Biochemist: This site mixes greasy side chains with charged ones on a mostly helical surface. How does a binder cover the former without stranding the latter away from water? Our target is an HTH hxlR-type domain-containing protein from Mycolicibacterium madagascariense.

The target sequence: MEVALELIGTRSAMTLLREAFLGARRFDDLVARAGLSSMTASVRLKEFVAAGLMYKRPYQASYGTRCEYVLTDLGHACQPVVRALMQFGMEVEHSERVALDRSADAAS

The starting minibinder: MNKLKDYEEEAIELALESFKDADMDDDEIDEIFSKFLKKHKGISKKIKKALNKLKKAIKKLFRIKKLLKKLKKQ

Folding the sequences together gives this model.
């Protein structure tokens, strides 16, 4: 149970970091480009700030003060890890597809 | 299908630990990945290769973390 609980959150963390590497900084941009709920994105971004991967920078918006999320040097250094994890996931999915094809033969 | 989910999830957790403010040296990282490989002996060469790239990236990240702390924000 607890092992499965973080899988969805883990994917959301990697997606948010990828969009940040591509230049997204504003909360609304990160949420929209990652395809996440605002609550999920807020939780992940707080975790990134606490881990030292990002810092919050206030800016003035039309309807009050908002924050940008800016990658630190450490945050930028995570890019190879994120890429390697995504490549690993692709290889696992490829292996799963092959196994599913064999199971479909057995299941008929 | 459930079998693939198990070791994918483990690899994701290892990557997430590398992002936390916890120190890990190369020996600790090597031990974690060695135990992973022993637990999942049936994985393909391509998955194993991708896993080794992840291990090396995590080791590099921890070295960078140490260097950044050493530079004292300059």
């Amino acid at each position: 149970m607890e092992v499965a609980l973080e899988l969805i959150g883990t994917r959301s963390a990697m997606t948010l970091l990828r969009e940040a590497f591509l230049g997204a900084r504003r909360f609304d941009d990160l949420v929209a480009r990652a395809g996440l709920s605002s609550m999920t994105a807020s939780v992940r971004l707080k975790e990134f700030v606490a881990a030292g991967l990002m810092y919050k920078r206030p800016y003035q918006a039309s309807y009050g003060t908002r924050c940008e999320y800016v990658l630190t040097d450490l945050g930028h250094a995570c890019q190879p890890v994120v890429r390697a994890l995504m490549q690993f996931g692709m290889e696992v999915e490829h292996s799963e597809r092959v196994a599913l094809d064999r199971s479909a033969d057995a299941a008929s | 299908m459930n079998k693939l989910k198990d070791y994918e999830e483990e690899a994701i957790e290892l990557a997430l630990e590398s992002f936390k403010d916890a120190d890990m040296d190369d020996d600790e990282i090597d031990e974690i990945f060695s135990k992973f490989l022993k637990k999942h002996k049936g994985i393909s060469k391509k998955i194993k290769k991708a896993l080794n790239k992840l291990k090396k990236a995590i080791k590099k990240l921890f070295r960078i973390k140490k260097l950044l702390k050493k530079l004292k924000k300059q």

Structural biologist: The starting design finds no convincing binding position. All structures and outcomes here are computed, and none is measured.

Biochemist: Take the binder substitutions Ile12Glu in helix 1 and Leu61Phe in helix 3.

Structural biologist: Predicted affinity is higher, and this becomes the parent sequence. A defined complex appears: Glu12 lies against target Thr10 and Leu85 and forms a salt bridge with Arg11. Phe61 meets target Leu53, Leu74, Ala77, Cys78 and Val81, a nonpolar patch plausibly suited to a broad ring. Either substitution could be responsible.

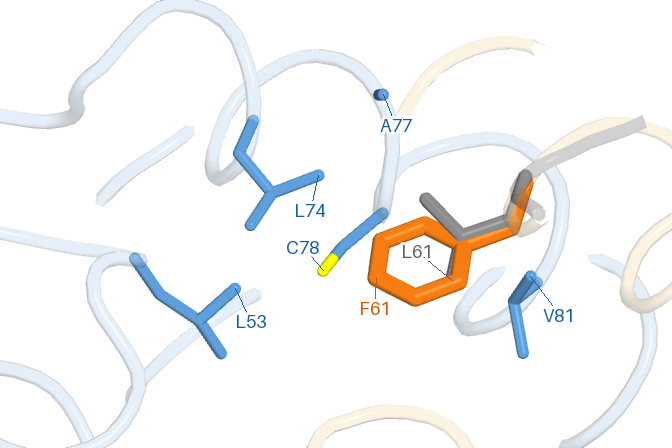
Leu61Phe beside target Leu53, Leu74, Ala77, Cys78 and Val81, with the old side chain gray, the new one orange and target residues blue. Throughout, dashed lines are the polar contacts of just the one model drawn; the text goes by what most predictions agree on, which may be fewer bonds.

Biochemist: What about Glu13Gln and Leu16Asp in helix 1?

Structural biologist: The mutant underperforms in silico, so the parent stays. Glu13 touches target Leu7 and Leu16 touches target Thr10, but the mutant has no reliable placement. Putting a polar group where leucine sits may be costly.

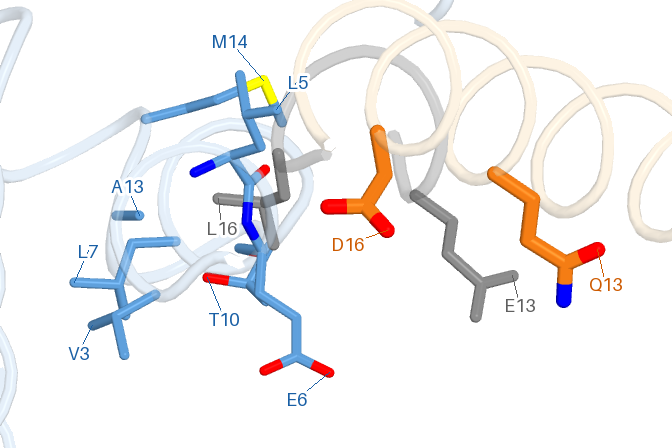
Leu16Asp and Glu13Gln near target Leu7, Thr10, Ala13 and Met14.

Biochemist: Leu4Phe with Phe19Tyr, in the same helix?

Structural biologist: Predicted affinity is essentially unchanged, and neither is kept. Phe4 adds target Ala99 to leucine's contacts with Ser95 and Glu96. Tyr19 holds target Cys78 and gains Leu53, but loses Met14, Leu17, Val81 and Val82. Gains and losses may cancel.

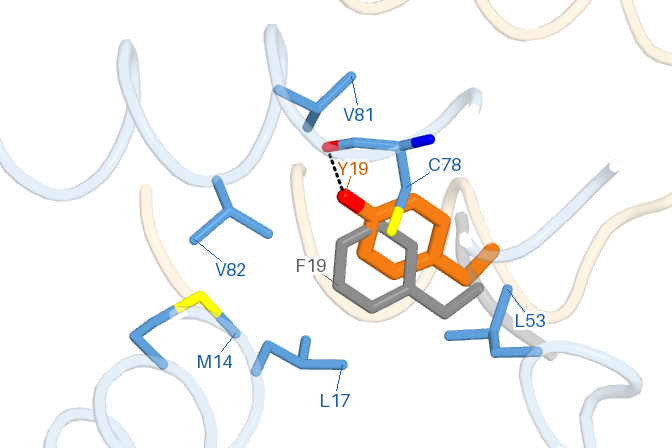
Phe19Tyr among target Met14, Leu17, Leu53, Cys78, Val81 and Val82.

Biochemist: And Ala15Trp with Leu16Asn?

Structural biologist: This is expected to be a much weaker binder, with no settled orientation. In the parent, Ala15 just brushes target Val81 and Leu85, so tryptophan may not fit. Position 16 also turns polar again, which could contribute.

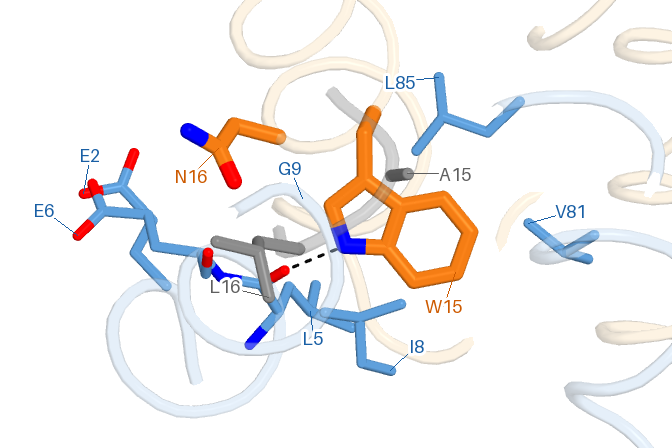
Ala15Trp and Leu16Asn with target Leu5, Ile8, Val81 and Leu85.

Biochemist: Consider Tyr7Gln and Ala15Val in helix 1, with Ile47Met and Leu54Phe in helix 3.

Structural biologist: By the score it is far inferior, and the complex becomes uncertain. The parent's Ile47 rests on target Phe88, Glu91, Val92 and Ser95, and Leu54 on Ala84 and Leu85, while Tyr7 and Ala15 make only glancing contact. Larger side chains at 15 or 54 might crowd the interface, but no cause is isolated.

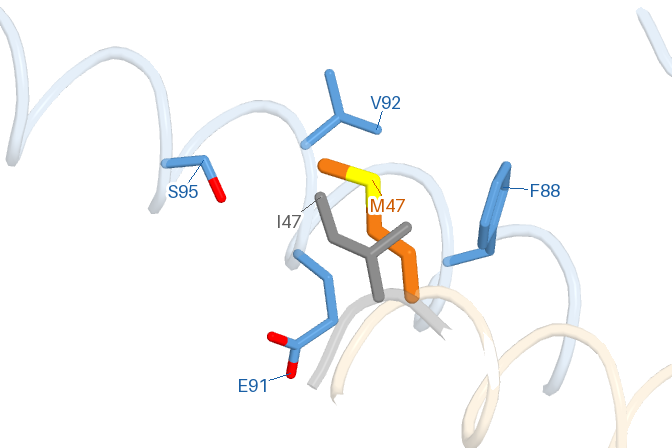
Ile47Met beside target Phe88, Glu91, Val92 and Ser95.

Biochemist: How about Phe19Leu, plus Ala50Trp, Ala57Val and Lys65Phe in helix 3?

Structural biologist: Predicted affinity is much lower, and no dependable arrangement emerges. The parent's Ala50 faces target Phe88, Ala57 faces Pro80 and Val81, and Lys65 lies along Leu74. Enlarging the alanines could push the helices apart, while leucine may underfill the space Phe19 occupies.

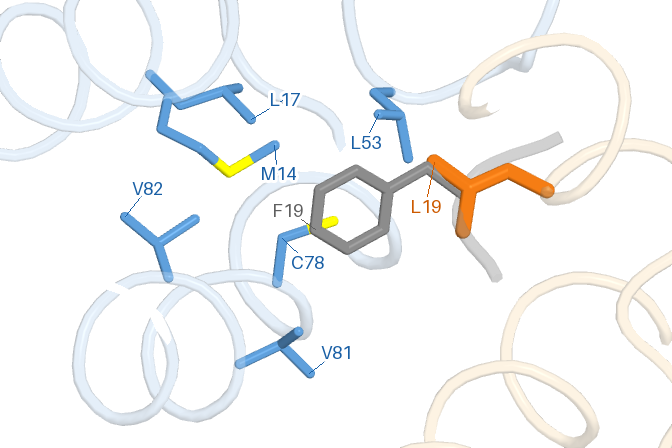
Phe19Leu, overlaid on the parent's pose, with target Met14, Leu17, Cys78 and Val82.

Biochemist: Leu51Ile and Phe61Tyr, both in helix 3?

Structural biologist: The pair underperforms badly in silico and leaves the binder's position unresolved. Tyrosine would bring a hydroxyl into Phe61's nonpolar surroundings, and isoleucine branches closer to the backbone where Leu51 meets target Phe88. Either might disturb a close fit.

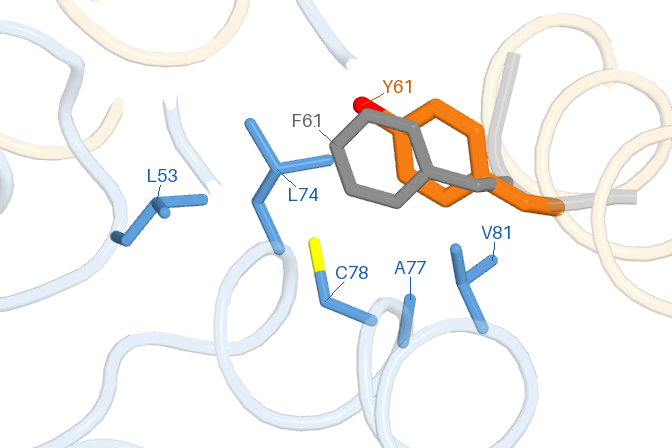
Phe61Tyr with target Leu53, Leu74, Ala77, Cys78 and Val81.

Biochemist: Now Tyr7Phe, Glu9Leu, Ala50Trp and Leu68Met.

Structural biologist: A far weaker binder is expected, without a credible docking. In the parent, Tyr7 and Glu9 graze target Phe88 and Leu7 respectively, and Leu68 meets target Asp73 and Leu74. Both mutants carrying Trp50 fare poorly, hinting at little room beside Phe88, though it never appears alone.

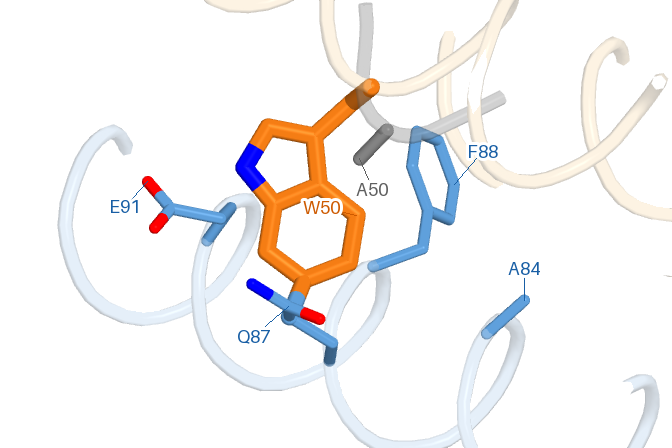
Ala50Trp near target Ala84, Gln87, Phe88 and Glu91.

Biochemist: What do Ile47Arg and Ile58Phe do in helix 3?

Structural biologist: They give much lower predicted affinity and an ill-defined complex. Arginine could in principle pair with target Glu91, but Ile47 also covers Phe88 and Val92, which may prefer a compact hydrocarbon. A ring could also be too bulky where Ile58 meets target Val81.

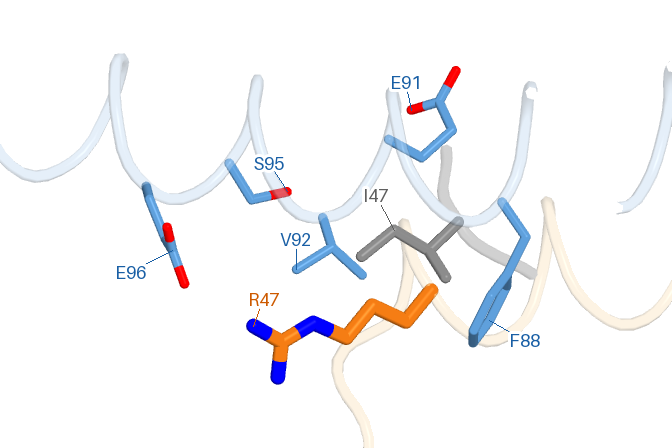
Ile47Arg with target Phe88, Glu91, Val92, Ser95 and Glu96.

Biochemist: And Leu54Met with Ala57Leu?

Structural biologist: That mutant is greatly inferior by the score, with no trustworthy placement. The original residues cover target Pro80, Val81, Ala84 and Leu85. Both replacements remain nonpolar, so I suspect shape or size.

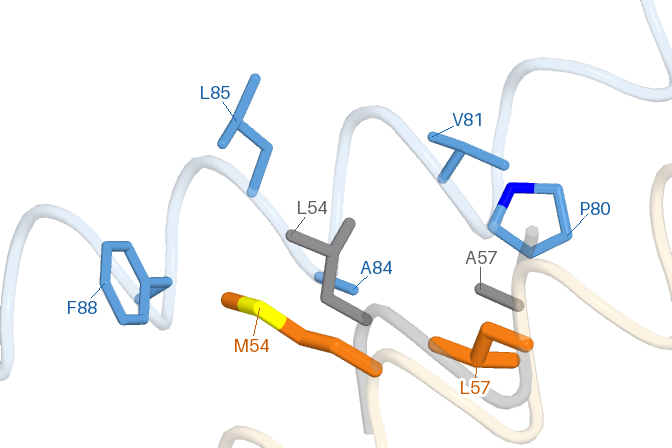
Leu54Met and Ala57Leu, overlaid on the parent's pose, with target Pro80, Val81, Ala84 and Leu85.

Biochemist: What about Leu4Tyr and Glu8Tyr in helix 1?

Structural biologist: This is expected to be a much stronger binder, and it becomes the parent. Tyr4 keeps target Glu96 and trades Ser95 for Val92. Tyr8 gives up glutamate's salt bridge to target Arg11 but lies against Arg11, Leu85 and Gly89. Binder Glu12 also loses its Arg11 bridge, shifting from target Thr10 to Met14. The rings' coverage apparently outweighs both ion pairs, perhaps because exposed salt bridges compete with water.

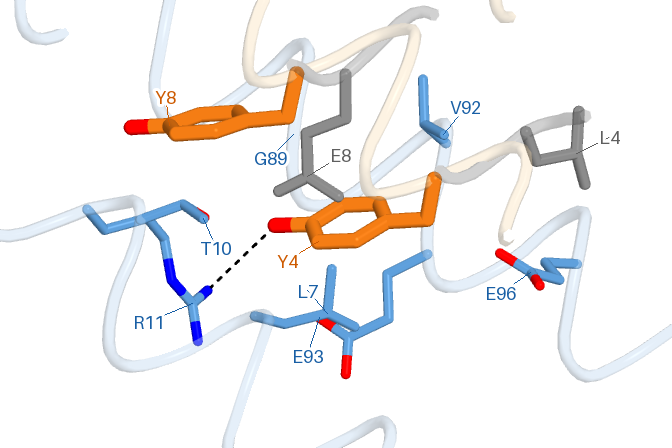
Glu8Tyr and Leu4Tyr with target Arg11, Gly89, Val92 and Glu96.

Biochemist: Then Lys20Leu in helix 1 and Ile47Val in helix 3?

Structural biologist: Together they outperform the parent in silico and are carried forward. Lys20 only skims target Ala51, whereas Leu20 reaches target Glu47 and Phe48. Val47 retains target Phe88, Glu91 and Val92. The new nonpolar contact is a plausible explanation, although neighboring contacts shift too.

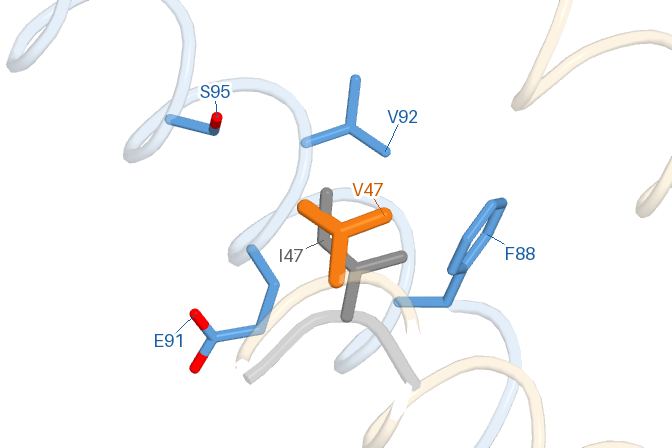
Ile47Val beside target Phe88, Glu91, Val92 and Ser95.

Biochemist: Phe19Ile with Lys73Asn?

Structural biologist: Predicted affinity is lower, so the parent stands. Ile19 keeps target Cys78 and Val81 and gains Leu53, but loses Met14, Leu17 and Val82. Position 73, near the end of helix 3, makes no lasting contact either way, so the missing ring is the likelier cause.

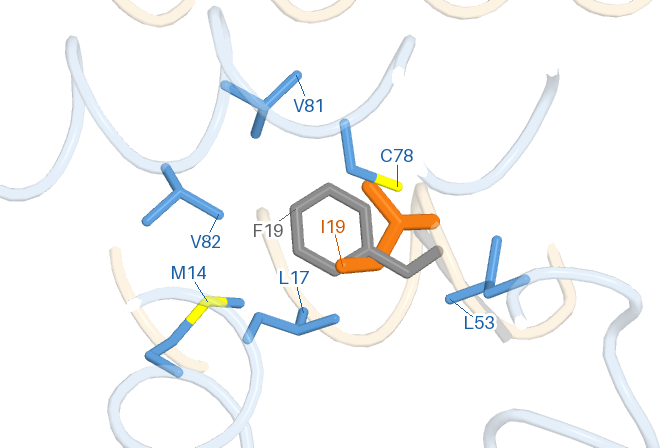
Phe19Ile among target Met14, Leu17, Leu53, Cys78, Val81 and Val82.

Biochemist: How do Leu54Val and Phe61Asn fare?

Structural biologist: They are far inferior by the score, and the binding mode becomes doubtful. Valine shortens the side chain facing target Ala84 and Leu85. Asparagine puts a small polar group where Phe61 covers target Leu74, Ala77, Cys78 and Val81. Both probably sacrifice nonpolar burial.

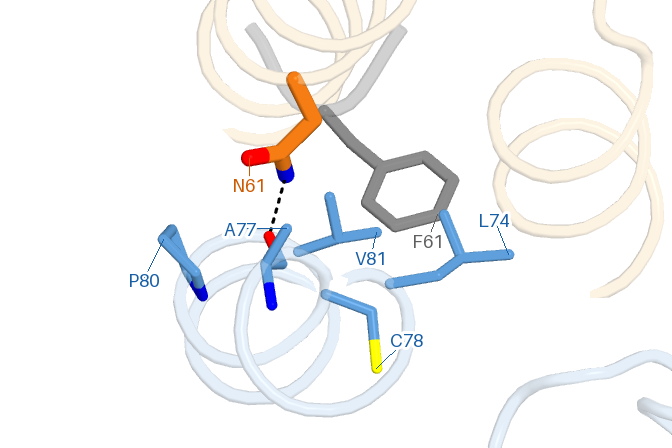
Phe61Asn with target Leu74, Ala77, Cys78, Pro80 and Val81.

Biochemist: Take Lys46Arg, Val47Leu, Ala50Gly and Lys53Asp, all in helix 3.

Structural biologist: The mutant is superior by the score and becomes the parent. Arg46 forms a salt bridge with target Glu91, which lysine merely touches. Leu47 keeps valine's partners, Gly50 loses Glu91 and only grazes target Phe88, and position 53 still just brushes target Ala84. The bridge may help, but some contacts elsewhere disappear, and the credit cannot be divided.

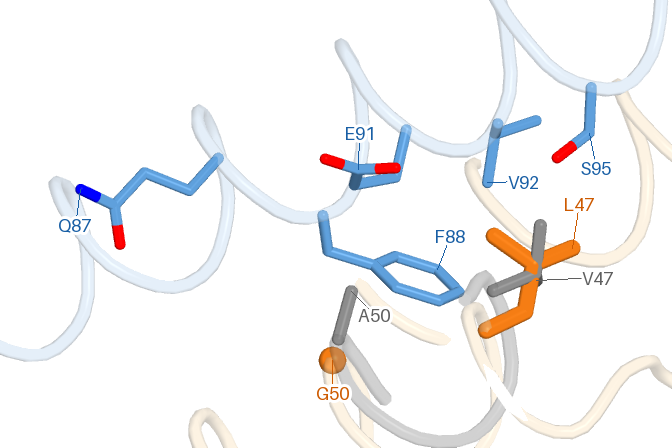
Val47Leu and Ala50Gly near target Gln87, Phe88, Glu91 and Val92.

Biochemist: And Asn2Glu in the opening loop, with Leu51Ala, Leu54Ile and Leu68Asp?

Structural biologist: Predicted affinity is much lower. Glu2 loses asparagine's hydrogen bond to target Glu96, and Asp68 loses leucine's contacts with target Asp73 and Leu74. Both put negative charge near target acids, so repulsion is plausible. Ala51 scarcely reaches target Phe88, although Ile54 adds that contact to Ala84 and Leu85.

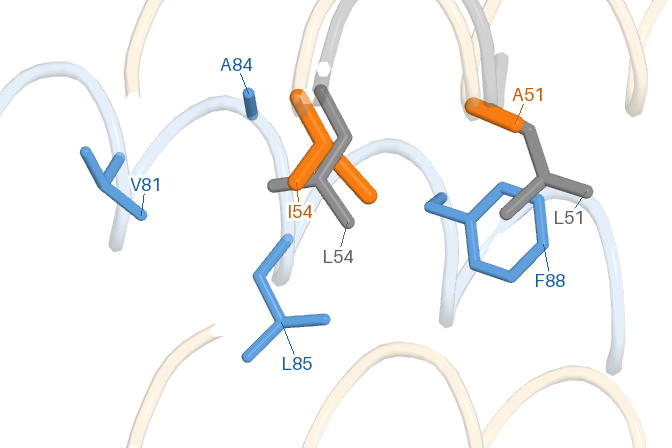
Leu54Ile and Leu51Ala beside target Val81, Ala84, Leu85 and Phe88.

Biochemist: Which design comes out best overall?

Structural biologist: The parent containing Arg46, which has a confidently modelled interface and far higher predicted affinity than the start. It carries Leu4Tyr, Glu8Tyr, Ile12Glu, Lys20Leu, Lys46Arg, Ile47Leu, Ala50Gly, Lys53Asp and Leu61Phe.

Its sequence: MNKYKDYYEEAEELALESFLDADMDDDEIDEIFSKFLKKHKGISKRLKKGLNDLKKAIKKFFRIKKLLKKLKKQ

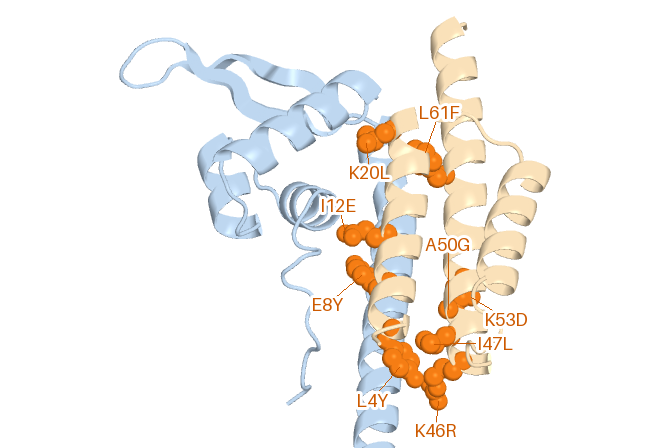
The final complex, with the target pale blue, the binder pale orange and side chains that differ from the start as orange spheres.

Biochemist: So what does this target want from a binder?

Structural biologist: The predictions favor two helices covering the target's nonpolar stretch from Leu74 to Val92. Helix 1 supplies tyrosines at 4 and 8, a Phe19 ring reaching target Met14, Leu17 and Val82, and leucines at 16 and 20. Helix 3 supplies valine or leucine at 47 and Leu51 against target Phe88, Leu54 against Ala84 and Leu85, and Phe61 and Leu68 around Leu74. Polar partners complete the interface: binder Asn2, Glu12 and Arg46 pair with target Glu96, Ser12 and Glu91, respectively.

The predictions disfavor enlarging binder positions 15, 50 and 57, replacing Leu54, putting polar groups at 16 or 61, and placing acids at 2 or 68. Since every mutant combines substitutions, these preferences remain inferences.